Designing a minibinder for the pentraxin domain of human adhesion G-protein coupled receptor G6

This site on the receptor's pentraxin domain mixes hydrophobic side chains with asparagines, serines and exposed backbone. A binder has to cover the oily parts without stripping water from polar groups and leaving them unpaired. All structures and outcomes here are computed, with nothing measured in a laboratory.

Target: RNQKVILPQTSDAYQVSVAKSISIPELSAFTLCFEATKVGHEDSDWTAFSYSNASFTQLLSFGKAKSGYFLSISDSKCLLNNALPVKEKEDIFAESFEQLCLVWNNSLGSIGVNFKRNYETVPCDSTISKVIPGNGKLLLGSNQNEIVSLKGDIYNFRLWNFTMNAKILSNLSCNVKGNVVDWQNDFWNIPNLALKAESNLSC

Starting binder: SDDDDDFDDALNLAMPLAQQAAASSGGPIDADMFSDLFAEAMDLLQNGASEDEVMDALDEYRRRNQ

Residues numbered above 100 are the target's, and lower ones are the binder's unless stated otherwise. Initially, helix 1 sets Phe7 against Ile168 and Asn171, Leu11 against Val176 and Met15 against Phe162. From helix 2, Phe34, Phe38 and Met42 together cover Phe162 and Ile168. Each candidate is built from and compared with the reference, the best design so far.

1. Q: What comes of alanine in place of Asp8, threonine in place of Met15 and leucine in place of Met55? A: A large predicted loss. Asp8's hydrogen bond to Ser173 and Met15's packing against Phe162 are both at stake, but the candidate cannot be placed reliably, leaving the cause open.

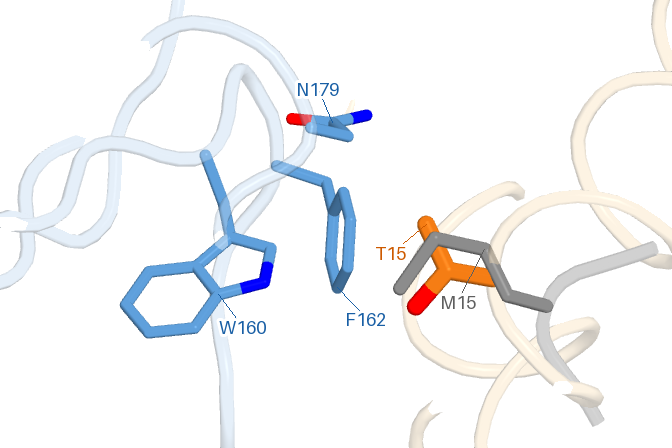
Threonine (orange) in place of Met15 (gray), with target Trp160, Phe162 and Asn179 (blue). Throughout, dashed lines are the polar contacts of just the one model drawn; the text follows the consensus of the predictions, so the two can differ.

2. Q: How about alanine in place of Asp8, serine in place of Asp30 and threonine in place of Ser50? A: Again the predicted loss is large, with no dependable binding geometry. Neither loop position steadily touches the target in the reference, but that does not single out Asp8's bond as the cause.

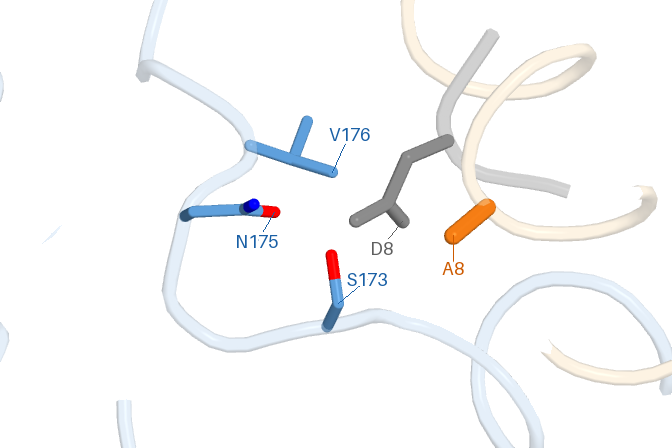
Alanine in place of Asp8, with target Ser173, Asn175 and Val176.

3. Q: What follows from tyrosine in place of Ser35, isoleucine in place of Ala39 and tryptophan in place of Gln46? A: A large predicted loss, with uncertain placement. Ser35 hydrogen-bonds to Thr163 in the reference, and three bulkier side chains may prevent that close approach of helix 2.

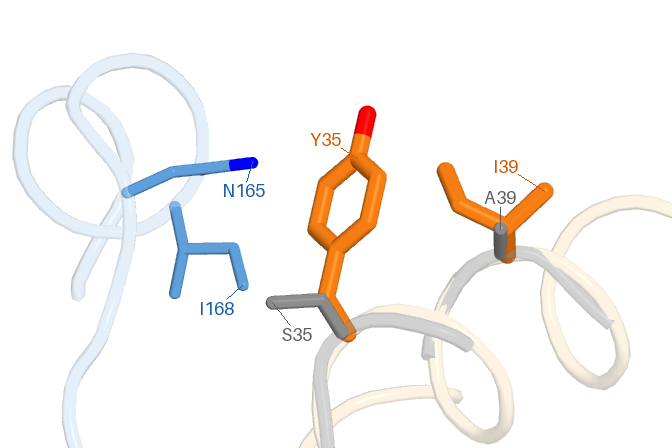
Tyrosine in place of Ser35 and isoleucine in place of Ala39, with target Asn165 and Ile168 and the old binder overlaid on the new pose.

4. Q: What about glutamate in place of Asp3, isoleucine in place of Leu11 and methionine in place of Leu37? A: A predicted gain makes this the reference. Only position 11 has a steady contact, meeting Val176 before and after. Isoleucine's branching may fit better, though its contribution is not isolated.

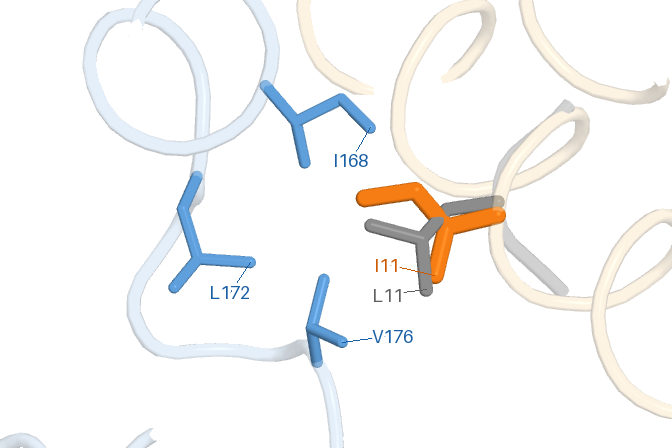
Isoleucine in place of Leu11, with target Ile168, Leu172 and Val176.

5. Q: How do alanine in place of Asp8, isoleucine in place of Met15 and threonine in place of Asp30 fare? A: They bring a predicted gain and are kept. Ala8 trades the Ser173 bond for packing against Asn175, so alanine is tolerated in this setting. Ile15 retains Phe162 and adds Asn179. Asn12 gains hydrogen bonds to the backbone of Asn175 and Lys177, perhaps offsetting Asp43's lost salt bridge with Lys167.

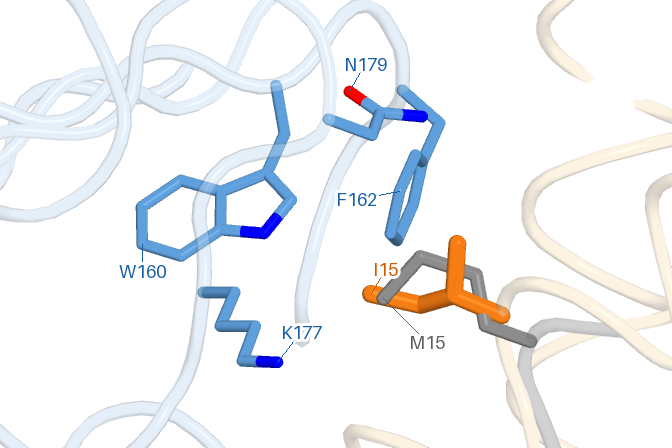
Isoleucine in place of Met15, with target Trp160, Phe162, Lys177 and Asn179.

6. Q: What happens with glutamate in place of Gln19, alanine in place of Ser24 and arginine in place of Gly27? A: The predicted gain is slight, and all three carry forward. Where Gln19 only grazes Asn179, Glu19 hydrogen-bonds to it, plausibly because carboxylate is a stronger acceptor. The other two make no steady contact.

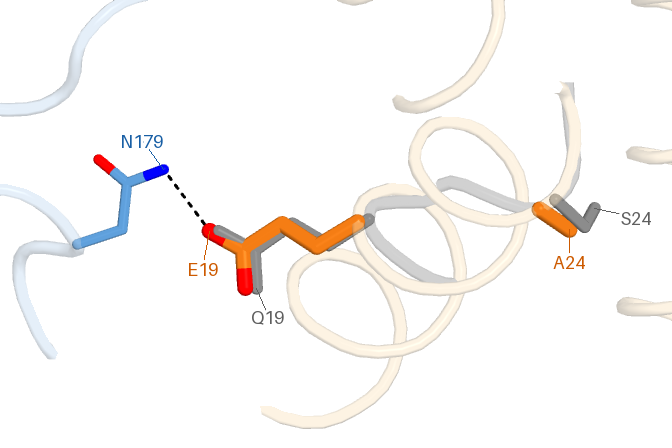
Glutamate in place of Gln19 and alanine in place of Ser24, with target Asn179.

7. Q: And glutamate in place of Asp4, arginine in place of Asp9 and proline in place of Gly26? A: The prediction is essentially unchanged, so the reference stays. Position 4 still just brushes Ser173, and the others remain off the interface.

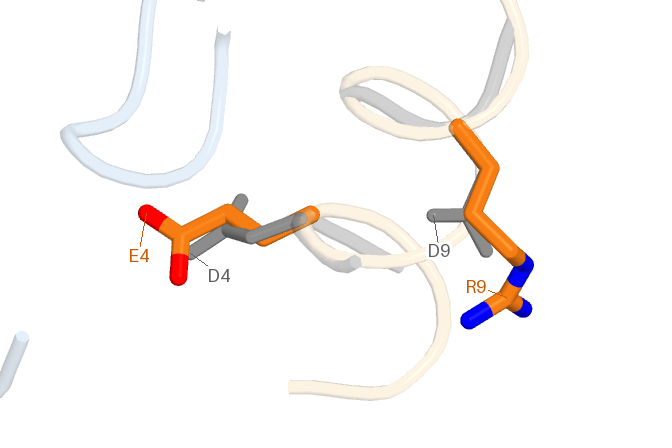
Glutamate in place of Asp4 and arginine in place of Asp9, with no target residue nearby.

8. Q: What comes of tyrosine in place of Asp4, glutamine in place of Asp32 and lysine in place of Phe38? A: A large loss is predicted, and no reliable pose emerges. Phe38 normally covers Phe162 and Ile168, where burying a charge is probably costly. Asp32's hydrogen bonds to Asn105 and Ser107 are also at risk.

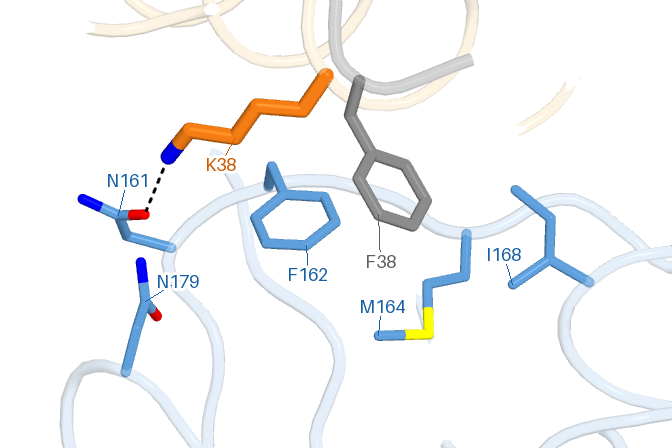
Lysine in place of Phe38, with target Phe162, Met164 and Ile168.

9. Q: How about histidine in place of Asp5, valine in place of Ala31 and valine in place of Phe34? A: The result is a predicted loss. Val31 reaches Met164 and Val34 still meets Phe162, but the binder shifts. Phe7 leaves Ile168 and Asp32 loses both hydrogen bonds, suggesting that redistributing bulk unseats distant contacts.

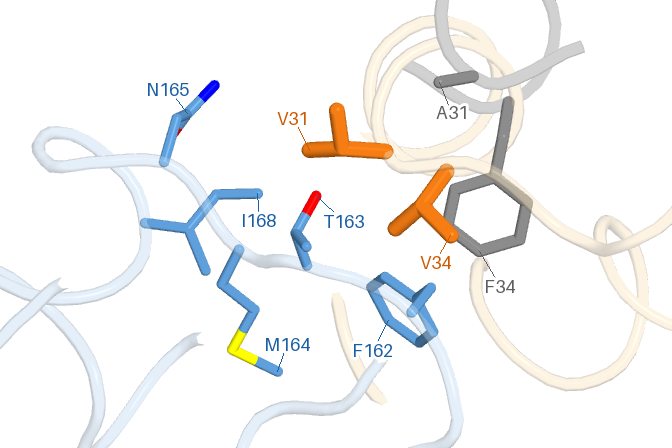
Valines in place of Ala31 and Phe34, with target Phe162, Met164 and Ile168 and the old binder overlaid on the new pose.

10. Q: What do arginine in place of Glu19, glutamine in place of Asp32 and phenylalanine in place of Met42 do? A: They give a predicted loss. Phe42 keeps the Ile168 contact, but Arg19 forfeits the Asn179 bond and Gln32 holds only Asn105. Poorer polar pairing may outweigh new packing elsewhere.

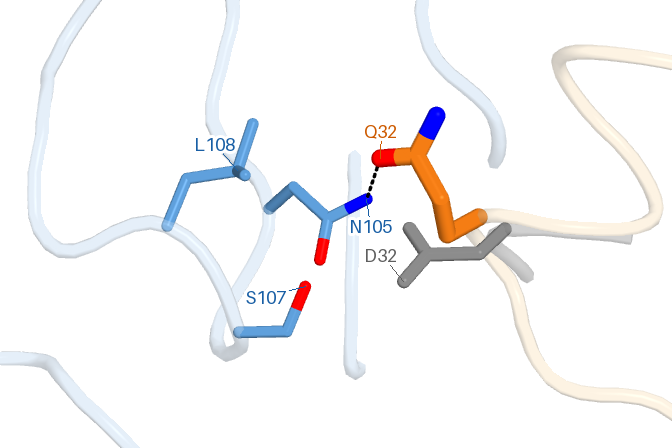
Glutamine in place of Asp32, with target Asn105, Ser107 and Leu108.

11. Q: What about leucine in place of Ile11, tyrosine in place of Ala31 and tryptophan in place of Gln46? A: A large predicted loss. Leu11 adds Ile168, while Tyr31 lies against target Ser28, Ala29 and Asn161, which alanine only skims, and bonds to target Glu26's backbone. Asp32 loses Ser107, but the contacts do not readily explain so large a drop.

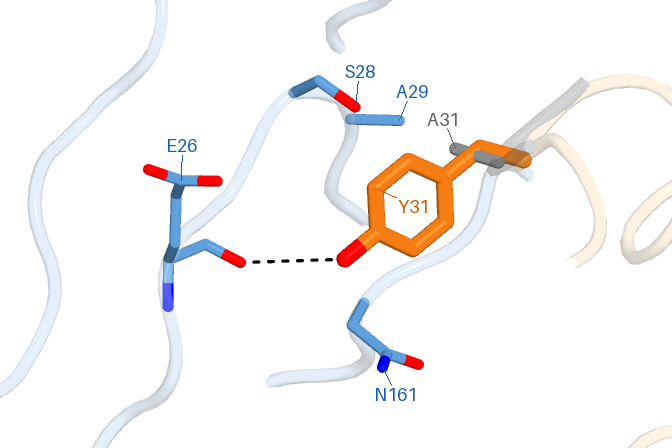
Tyrosine in place of Ala31, with target Glu26, Ser28, Ala29 and Asn161.

12. Q: How do arginine in place of Glu19, threonine in place of Ala31 and valine in place of Phe34 fare? A: The predicted loss is large. Thr31 gains a hydrogen bond to target Ser28, but position 19 loses its bond to Asn179. Val34 still touches Phe162, probably covering it less fully than an aromatic ring.

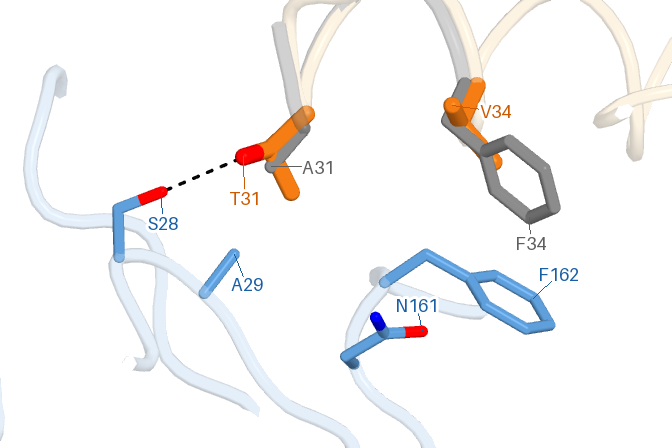
Threonine in place of Ala31 and valine in place of Phe34, with target Ser28, Ala29 and Phe162.

13. Q: What follows from valine in place of Ile11, methionine in place of Ile15 and serine in place of Asp32? A: These produce a large predicted loss. Positions 11 and 15 keep their partners, and Met15 adds Trp160. However, Ser32 misses Ser107 and Met42 leaves Ile168, so helix 2 may sit less well.

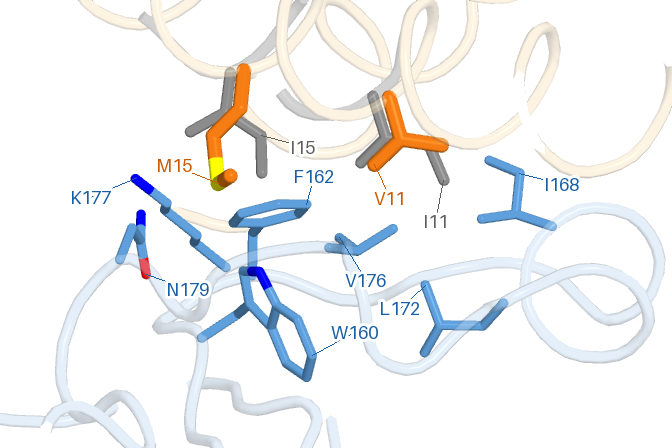
Methionine in place of Ile15 and valine in place of Ile11, with target Trp160, Phe162 and Val176.

14. Q: And glycine in place of Ala24, proline in place of Gly26 and leucine in place of Met55? A: Little change is predicted, and the reference stands. None of these positions steadily contacts the target before or after.

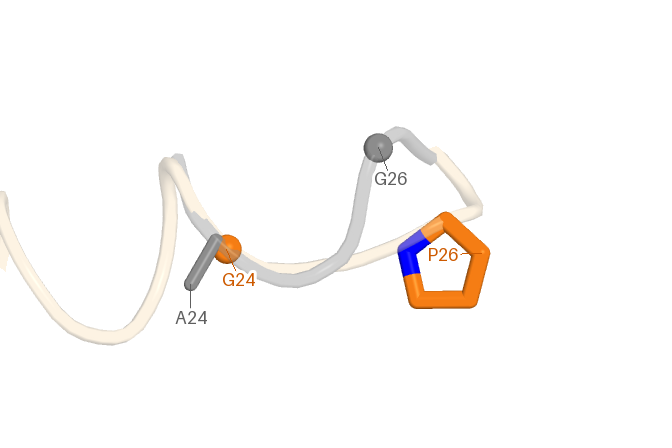
Glycine in place of Ala24 and proline in place of Gly26, with no target residue nearby.

15. Q: What happens with tyrosines in place of Ile11 and Ile15, and serine in place of Asp32? A: The prediction is about level, so none is kept. Both rings preserve the packing and add hydrogen bonds, Tyr11 to Trp160 and Lys177's backbone, Tyr15 to Asn179. These may compensate for the bonds lost at positions 12, 19 and 32.

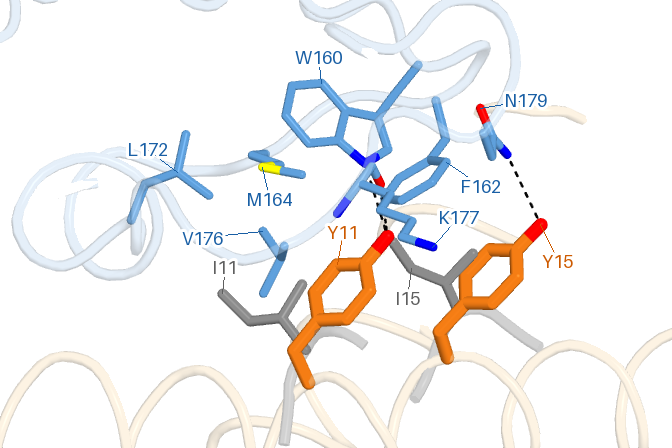
Tyrosines in place of Ile11 and Ile15, with target Trp160, Phe162, Val176, Lys177 and Asn179.

16. Q: What do tryptophan in place of Phe7, aspartate in place of Asn12 and leucine in place of Ile15 bring? A: A predicted loss. Trp7 adds a bond to Asn171, but Asp12 loses both backbone bonds, possibly because it lacks asparagine's donor group. Leu15 and Glu19 let go of Asn179, and Asp32 of Asn105.

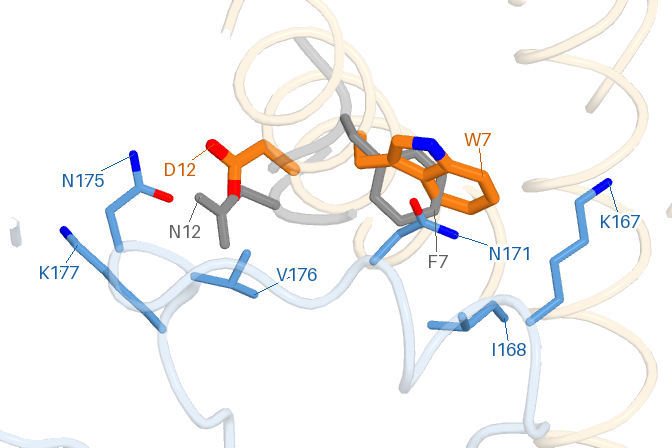
Tryptophan in place of Phe7 and aspartate in place of Asn12, with target Asn171, Asn175 and Lys177.

17. Q: How about glutamine in place of Asp5, phenylalanine in place of Asn12 and isoleucine in place of Phe38? A: A loss is predicted. Gln5 bonds to Asn175, but Phe12's ring cannot replace asparagine's backbone bonds. Ile38 keeps only Phe162, and Met42 also slips off Ile168, so both polar and hydrophobic contacts probably suffer.

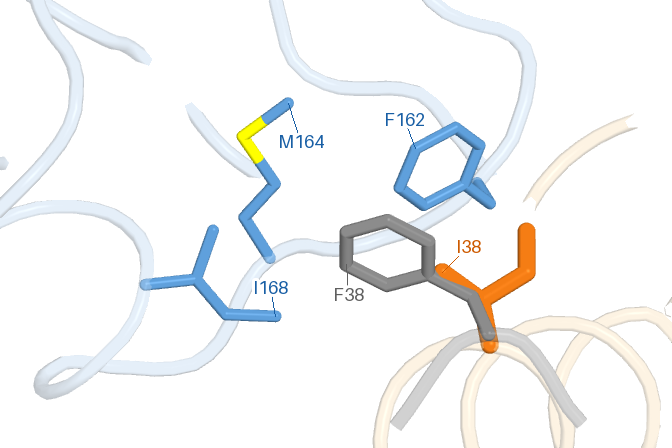
Isoleucine in place of Phe38, with target Phe162, Met164 and Ile168.

18. Q: What comes of methionine in place of Ile11, lysine in place of Ile15 and asparagine in place of Ser35? A: A large predicted loss, with no trustworthy placement. Lysine brings charge to a position that covers Phe162, and asparagine may disturb serine's bonds to Thr163, though neither cause is isolated.

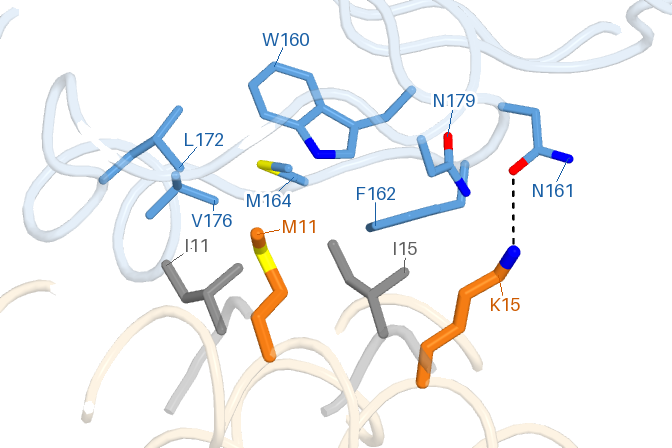
Methionine in place of Ile11 and lysine in place of Ile15, with target Phe162, Val176 and Asn179.

The best design is candidate 6, which also carries the substitutions of candidates 4 and 5. Its modelled interface is confident, and its predicted gain over the start is large.

Final binder: SDEDDDFADAINLAIPLAEQAAAASGRPITADMFSDMFAEAMDLLQNGASEDEVMDALDEYRRRNQ

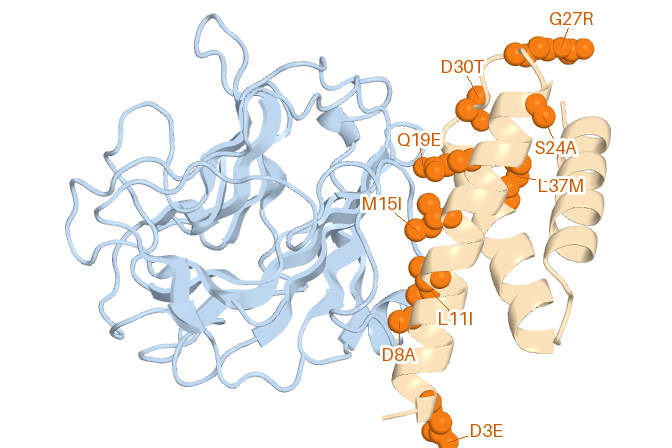
The final complex, with the target pale blue, the binder pale orange and side chains that differ from the start as orange spheres.

The predictions favor a hydrophobic face over target Phe162, Ile168 and Val176, built from phenylalanines at binder positions 7, 34 and 38, isoleucines at 11 and 15, and methionine at 42. Tyrosines at 11 and 15 also appear tolerable together. Around this face they favor well-matched polar groups: Asn12 for the backbone of Asn175 and Lys177, Glu19 for Asn179, Asp32 for Asn105 and Ser107, and the small Ser35 for Thr163.

They disfavor lysine at 15 or 38, smaller branched residues at 34 or 38, added bulk at 31 or 35, and giving up hydrogen bonds without compensation. Because the substitutions come in groups, each of these preferences is an inference, and an extra contact alone does not ensure a predicted gain.